# Side-chain replacements in a minibinder against ribonuclease VapC

The target is ribonuclease VapC: MSRPVLLDASAIIAYIRKEPGGEEVLQALMQGKQDFLVSAVQLVEVEGKLVSDGSFTPEQVRSRIHRLGHLLEVVPFEARAQKAAGFYYARRRPYDLSLGDALCLGLAEVLGADVMTAEQTWATIPDLPFQVLLIRRPSGEGA

The starting minibinder: GRAAMERSLRIYLASVDLFFFFLDDPENGTPFPPEIRARLTRNFAQRTREFIAELERYLRGEA

Predicted starting complex, target first:
């Protein structure tokens, strides 16, 4: 099996809102060649952002998360990820990482997963023990 | 075997649901650029052909 892929909140939001790159999330999930994961912590951010900006009701968000759950496994944030997440959070400022971002990166490290995200700055973090799979590329319409 | 084929079917059916819900979400009518819609359609058609090929191999392997 290929390495699992952990989605952050921005990738899931891009799918739900039809933002640029949401189609890359859909395409990846449809291929059925990898295990796709999301942390329960990241789903809090998904619901919170989509509800607070007026896009969806909580029920509408949860319905979409349920549909994704047929191809995307929800995993807990495990205590064993605390050390790795703390490392990323302590070094957050050059990369503008939120607490949620650090938790996602730390969890990916301990799970041996690559991460899928819309956050361009994550690709600039040196020496990550996994790949950053960006859903948005500056390739333009001529790609 | 059969168990692997049943898993593959479940994955394919979930893909159909996500594909159509992304294109025609009743609660989000955001239009797609035509080239994005065309690419998604081609990719889904290819995924469908791959599933059909997988099913055909399974059925032949049980003959």
């Amino acid at each position: 099996m290929s390495r699992p892929v952990l989605l952050d909140a921005s990738a899931i939001i891009a799918y739900i809102r039809k933002e640029p790159g949401g189609e890359e999330v859909l395409q990846a999930l449809m291929q059925g060649k990898q295990d796709f994961l999301v942390s329960a912590v990241q789903l809090v951010e998904v619901e919170g952002k989509l509800v607070s900006d007026g896009s969806f009701t909580p029920e509408q968000v949860r319905s979409r998360i349920h549909r994704l759950g047929h191809l995307l496994e929800v995993v807990p944030f495990e205590a064993r990820a605390q050390k790795a997440a703390g490392f990323y959070y302590a070094r957050r400022r050059p990369y503008d990482l939120s607490l949620g971002d650090a938790l996602c990166l730390g969890l990916a490290e301990v799970l041996g997963a690559d991460v899928m995200t819309a956050e361009q700055t994550w690709a600039t973090i040196p020496d990550l023990p996994f790949q950053v799979l960006l859903i948005r590329r500056p390739s333009g319409e001529g790609a | 075997g059969r168990a692997a084929m049943e898993r593959s079917l479940r994955i394919y059916l979930a893909s159909v649901d996500l594909f159509f819900f992304f294109l025609d979400d009743p609660e989000n009518g955001t239009p797609f650029p035509p080239e994005i819609r065309a690419r998604l359609t081609r990719n889904f058609a290819q995924r469908t052909r791959e599933f059909i090929a997988e099913l055909e191999r399974y059925l032949r392997g049980e003959a």

Every structure and every effect on binding described here comes from computation rather than experiment.

## The helices beside target Met30 and Leu71

What happens to binding with Leu18→Phe? On binder helix 1, Leu18 nestles against target Arg67, Leu68 and Leu71, while its backbone hydrogen-bonds to target Tyr15.

Prediction: Binding gets weaker. The mutant cannot be placed reliably on the target, so its contacts are unknown, though a rigid ring may be too bulky here. The parent, meaning the best design so far, remains the starting sequence.

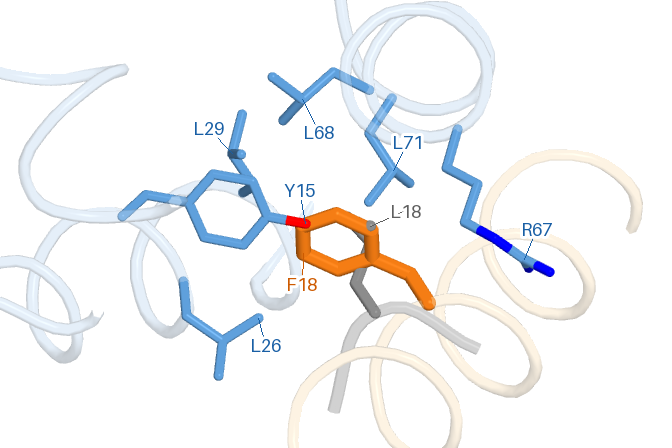
Leu18→Phe, with the old side chain gray, the new one orange and target residues, including Tyr15, Arg67, Leu68 and Leu71, blue. Throughout, dashed lines are the polar contacts of just the one model drawn; the text follows the consensus of the predictions, so the two can differ.

Does Arg47→Glu make the binder hold the target better? Arg47, on binder helix 2, hydrogen-bonds to the backbone of target Met30.

Prediction: No, binding stays about the same. Glutamate gives up that bond and rests against target Gln31, while binder Leu40 reaches target Leu26. The bond seems dispensable, but with no clear gain the parent keeps arginine.

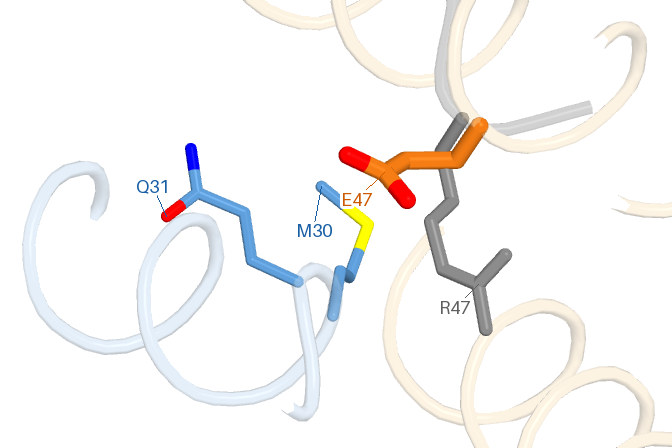
Arg47→Glu beside target Met30 and Gln31.

Does Ser15→Gln hurt binding? The small serine on binder helix 1 touches target Met30.

Prediction: No, it helps. Glutamine hydrogen-bonds to the backbone of target Leu29 and Met30 and lies against Met30 and Leu71. Binder Leu40 also meets target Leu26, while binder Arg47 loses its bond to Met30. The longer side chain probably brings its amide to backbone groups that serine cannot reach. This mutant becomes the parent.

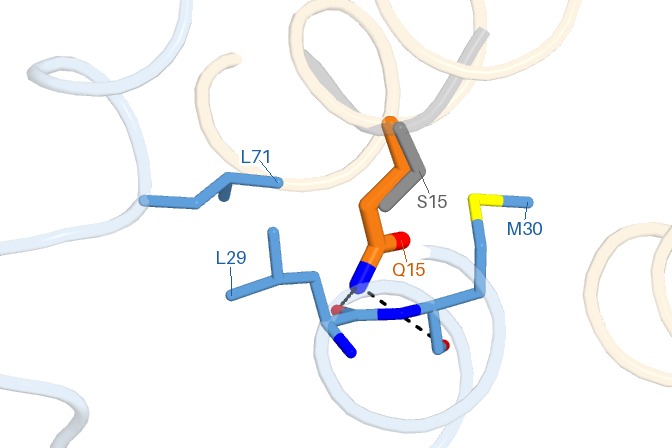
Ser15→Gln with target Leu29, Met30 and Leu71.

Does Ala14→Leu improve recognition of the target? Ala14, on binder helix 1, sits against target His70 and Leu71.

Prediction: No, recognition worsens. Leucine touches the same residues, and binder Leu40 adds a contact with target Gln27. The extra bulk finds no new partner of its own, and may crowd a spot where the helices approach closely.

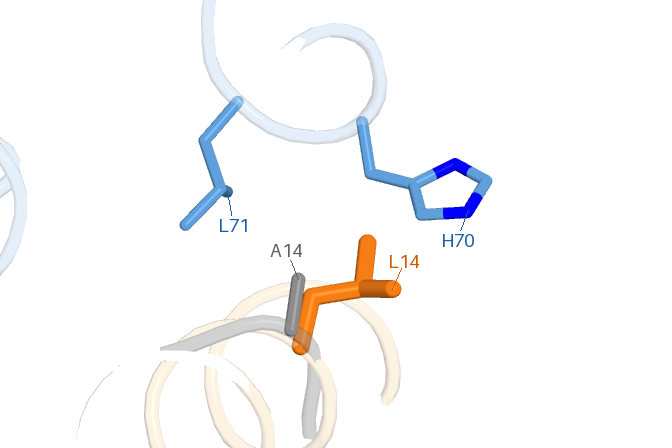
Ala14→Leu facing target His70 and Leu71.

## The loop and helix 2

Good or bad for binding: Glu27→Asp? In the binder's loop, Glu27 forms a salt bridge with target Arg64, and both touches and hydrogen-bonds to target Gln60.

Prediction: Neither good nor bad. The shorter aspartate loses the hydrogen bond, but keeps the salt bridge and lies against both target residues. Charge may matter more than reach here. The parent retains glutamate.

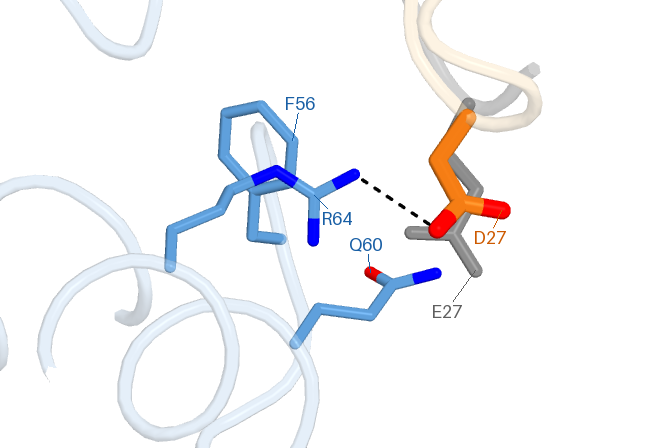
Glu27→Asp near target Phe56, Gln60 and Arg64.

Does Asn43→Phe reduce affinity? Asn43, on binder helix 2, makes a hydrogen bond to target Gln27.

Prediction: No, it leaves affinity about where it is. The ring spreads across target Gln27, Met30 and Gln31, and that broader contact plausibly offsets the lost hydrogen bond. The replacement is not carried forward.

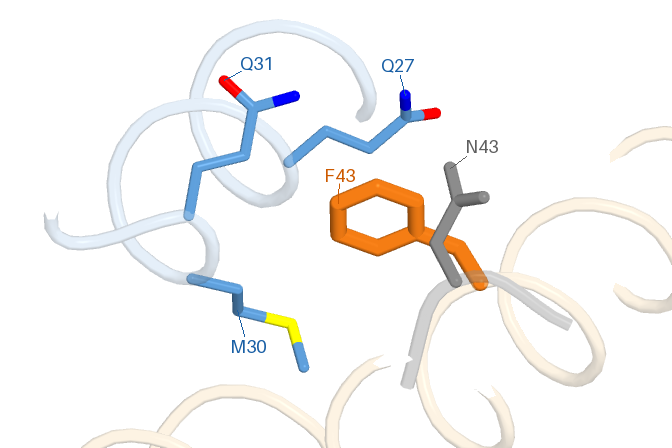
Asn43→Phe alongside target Gln27, Met30 and Gln31.

What happens if we go with Ile36→Tyr? Ile36, early in binder helix 2, leans on target Glu23.

Prediction: Binding weakens. Tyrosine still meets Glu23, but binder Asn28 and Phe32 no longer nestle against target Lys18. The larger ring may disturb how the neighboring loop sits, a reminder that a replacement can act beyond its own contacts.

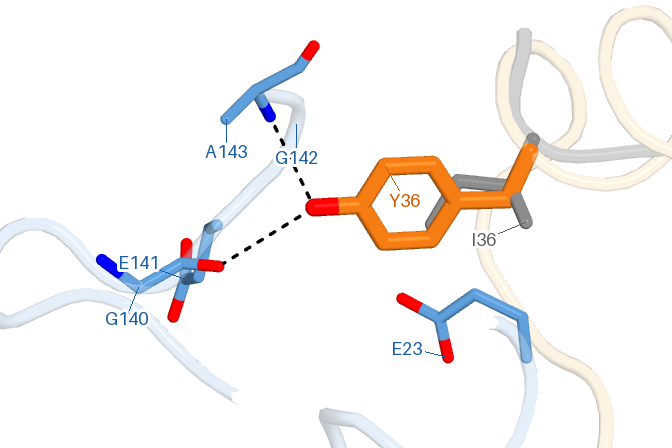
Ile36→Tyr with target Glu23 and the target's tail, Gly140 to Ala143.

Does Glu27→Lys make the binder bind better? This reverses the charge of the loop residue that pairs with target Arg64 and hydrogen-bonds to target Gln60.

Prediction: No, it binds worse. Lysine bonds to the backbone of target Ser55 and touches target Phe56 and Arg64, but the salt bridge is gone. Contacts also shift around binder Leu18 and Phe22. A positive charge is probably a poor neighbor for arginine.

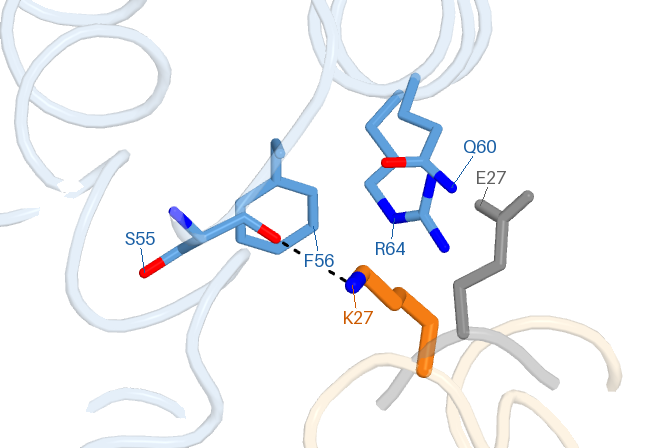
Glu27→Lys among target Ser55, Phe56, Gln60 and Arg64.

Does Glu27→Asn hurt binding? Here the binder's acidic partner for target Arg64 becomes a neutral amide.

Prediction: Yes, it hurts. Asparagine only grazes target Phe56, Gln60 and Arg64. As with lysine, binder Leu18 loses its bond to target Tyr15, and binder Phe22 leaves target Gly22 and Glu23. Since the similarly sized aspartate is tolerated, negative charge looks like the feature that counts.

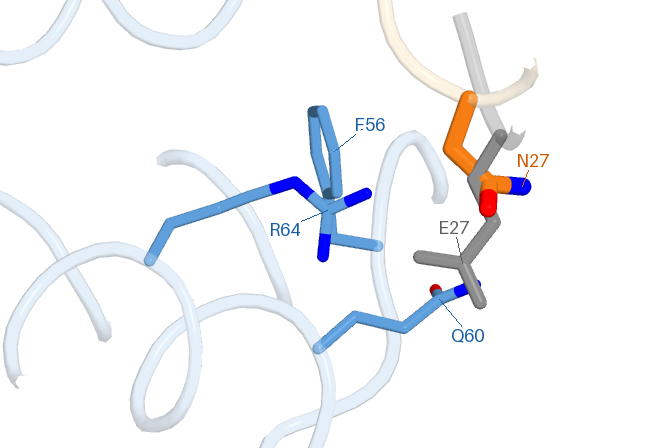
Glu27→Asn near target Phe56, Gln60 and Arg64.

## Around target Met30 and His70

Does Gln15→Ala confer better recognition? The parent's Gln15 bonds to the backbone of target Leu29 and Met30 and touches target Met30 and Leu71.

Prediction: No, recognition worsens. Alanine keeps only the Met30 contact, and binder Ala14 parts from target His70. Binder Arg47 regains its bond to Met30, apparently without making up the difference. This supports the idea that position 15 benefits from length and a polar tip.

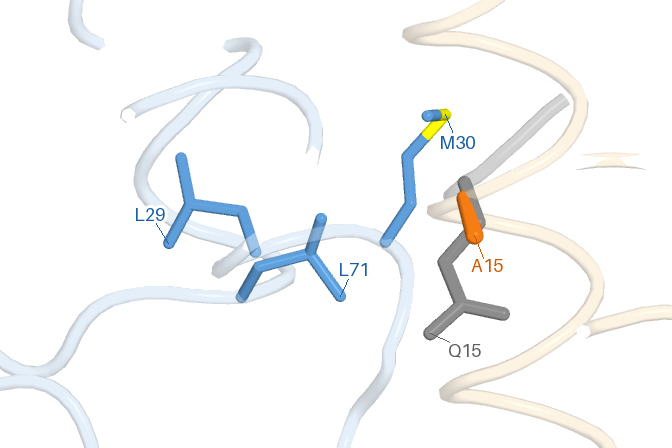
Gln15→Ala with target Leu29, Met30 and Leu71.

Is Ala14→Gln good or bad for binding? The binder's alanine presents just a methyl group to target His70 and Leu71.

Prediction: Bad. Glutamine keeps those contacts and adds a hydrogen bond to the backbone of target Arg67, yet binder Leu18 loses its bond to target Tyr15 and binder Phe22 leaves target Gly22. With both leucine and glutamine ranking below alanine, size is the likelier problem than polarity.

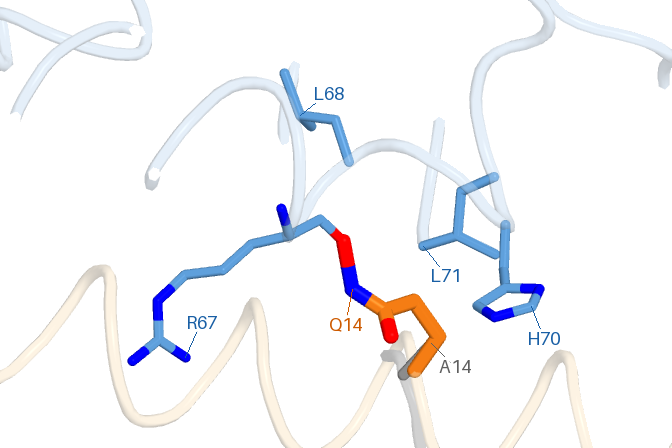
Ala14→Gln facing target Arg67, Leu68, His70 and Leu71.

Does Arg47→Leu lower the binder's affinity? In the current parent, Arg47 merely brushes target Met30.

Prediction: No, affinity is much the same. Leucine settles against Met30, and binder Asn43 adds contact with target Gln27. Basic, acidic and nonpolar side chains have each made little difference here, which suggests a peripheral position. Arg47 stays.

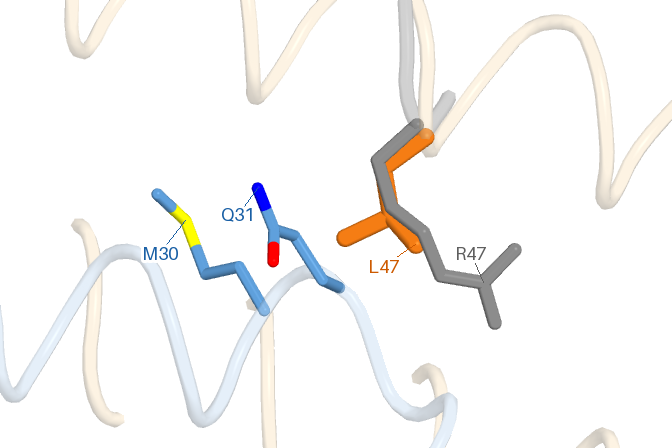
Arg47→Leu beside target Met30 and Gln31.

## Along the nonpolar face of helix 1

What does Phe22→Met do to binding? Binder Phe22 lies among target Tyr15, Lys18, Gly22, Glu23 and Leu26, and its backbone hydrogen-bonds to that lysine.

Prediction: Very little; binding is roughly unchanged. Methionine retains only Leu26. Elsewhere, binder Gln15 gains a bond to the backbone of target Gly32, and binder Leu18 trades its Tyr15 bond and Arg67 contact for target Leu26 and Met30. A flexible chain may permit a different but comparable fit. The parent keeps phenylalanine.

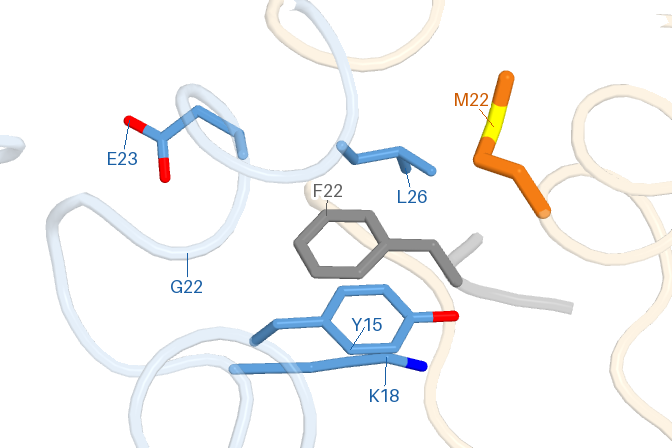
Phe22→Met among target Tyr15, Lys18, Gly22, Glu23 and Leu26.

Does Phe21→Leu make for better binding? The ring of binder Phe21 rests on target Arg64 and Arg67.

Prediction: Yes, binding goes up. Leucine touches both arginines too, and binder Asn28 now reaches target Phe56. A smaller nonpolar side chain may let the adjacent loop settle closer, although the contacts change too little to be sure. This mutant becomes the parent.

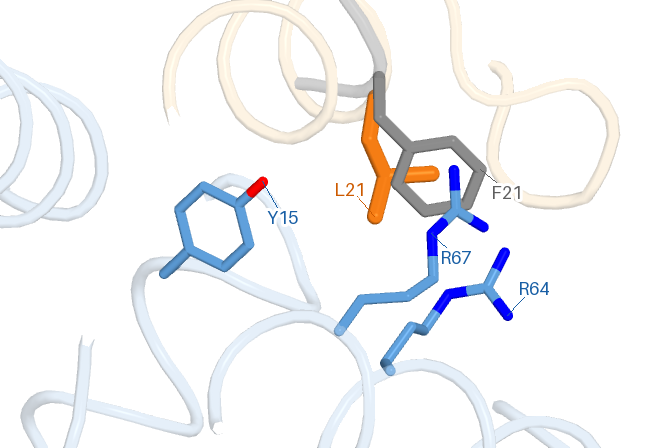
Phe21→Leu with target Tyr15, Arg64 and Arg67.

Does Ile11→His harm binding? In this parent, binder Ile11 makes only glancing contact with target Leu71.

Prediction: No, binding is essentially unchanged. Histidine sits more fully against Leu71, with no contact changes elsewhere. Extra contact at this edge of the interface seems to count for little, and Ile11 is retained.

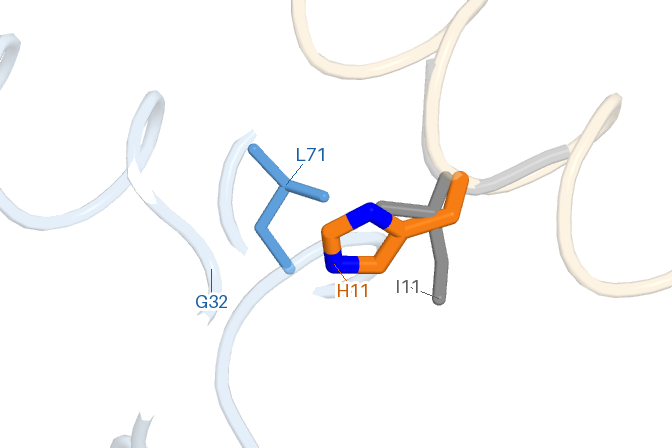
Ile11→His near target Gly32 and Leu71.

Does Phe22→Ile improve recognition? The binder's ring still spans target Tyr15, Lys18, Gly22, Glu23 and Leu26.

Prediction: No, recognition becomes far worse. Isoleucine touches only target Leu26 and Met30. Binder Asp17 loses its salt bridge to target Arg67 and binder Leu18 separates from target Tyr15, although binder Arg7 gains a bridge to target Asp35. Because methionine is tolerated, losing the ring is an unlikely explanation by itself. Isoleucine branches next to the backbone, which may force the helix to sit differently.

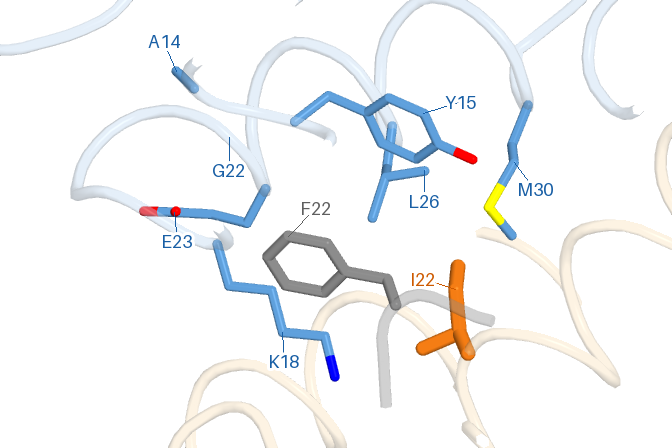
Phe22→Ile among target Tyr15, Lys18, Gly22, Glu23, Leu26 and Met30.

## Beside target Lys18 and Glu23

Good or bad for binding: Phe32→Val? In the binder's loop, Phe32 lies against target Lys18.

Prediction: Good. Valine scarcely reaches the lysine, while binder Glu27 gains contact with target Phe56 and loses its hydrogen bond to target Gln60. These contacts do not readily explain the gain, though a smaller residue might give the loop room to adjust. The mutant becomes the parent.

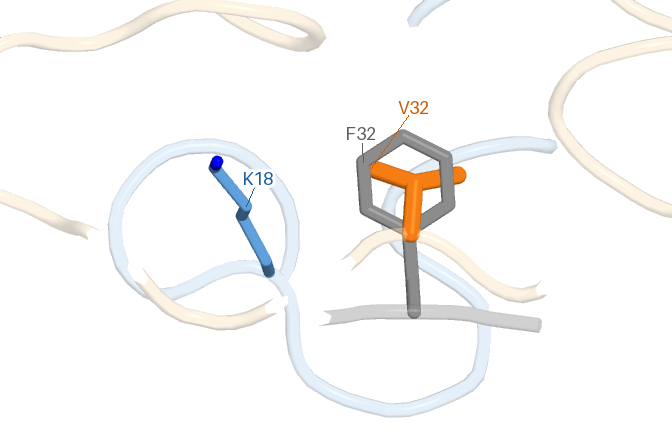
Phe32→Val next to target Lys18.

Does Leu40→Lys reduce affinity for the target? Leu40, on binder helix 2, is tucked against target Glu23 and Leu26.

Prediction: Yes, it reduces affinity sharply. No dependable bound arrangement emerges, so there are no new contacts to read. Despite the nearby glutamate, lysine may bring a charge into a place that needs nonpolar packing, either against the target or within the binder.

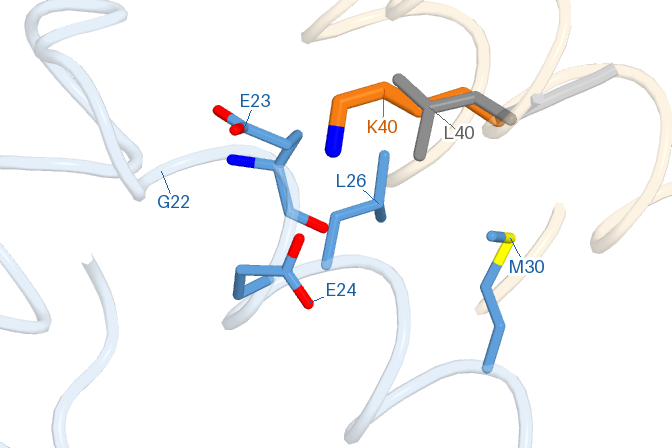
Leu40→Lys, with the mutant laid onto the parent's pose, near target Gly22, Glu23, Glu24, Leu26 and Met30.

## The whole interface

The best design carries Ser15→Gln + Phe21→Leu + Phe32→Val. Its interface is modelled with confidence, and it is predicted to bind far better than the start.

Its sequence: GRAAMERSLRIYLAQVDLFFLFLDDPENGTPVPPEIRARLTRNFAQRTREFIAELERYLRGEA

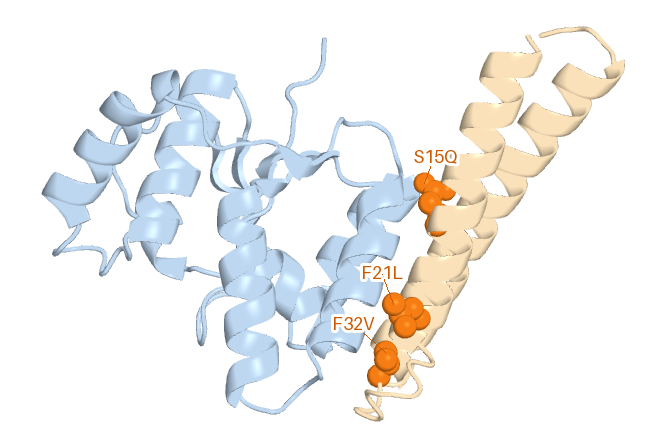
The final complex, with the target pale blue, the binder pale orange and the side chains that differ from the start as orange spheres.

What does VapC want from a binder? The predictions favor a closely fitted helix 1: a small alanine at 14, glutamine at 15 to reach the backbone of target Leu29 and Met30, and leucine rather than phenylalanine at 18 and 21, beside target Arg67. Binder position 22 accepts phenylalanine or flexible methionine against target Leu26.

In the binder's loop, they favor an acid at 27 to pair with target Arg64, and valine over phenylalanine at 32. On helix 2, they favor keeping the aliphatic Ile36 and Leu40, while positions 43 and 47, like 11 on helix 1, tolerate the replacements tried. The model also shows salt bridges from binder Asp17 to target Arg67, binder Asp25 to target Arg64, and binder Arg39 to target Glu23 and Glu24, though no mutant tests them directly.

The predictions argue against added bulk at binder positions 14, 18 and 36, and against removing the negative charge at 27. They weigh most heavily against isoleucine at 22 and lysine at 40.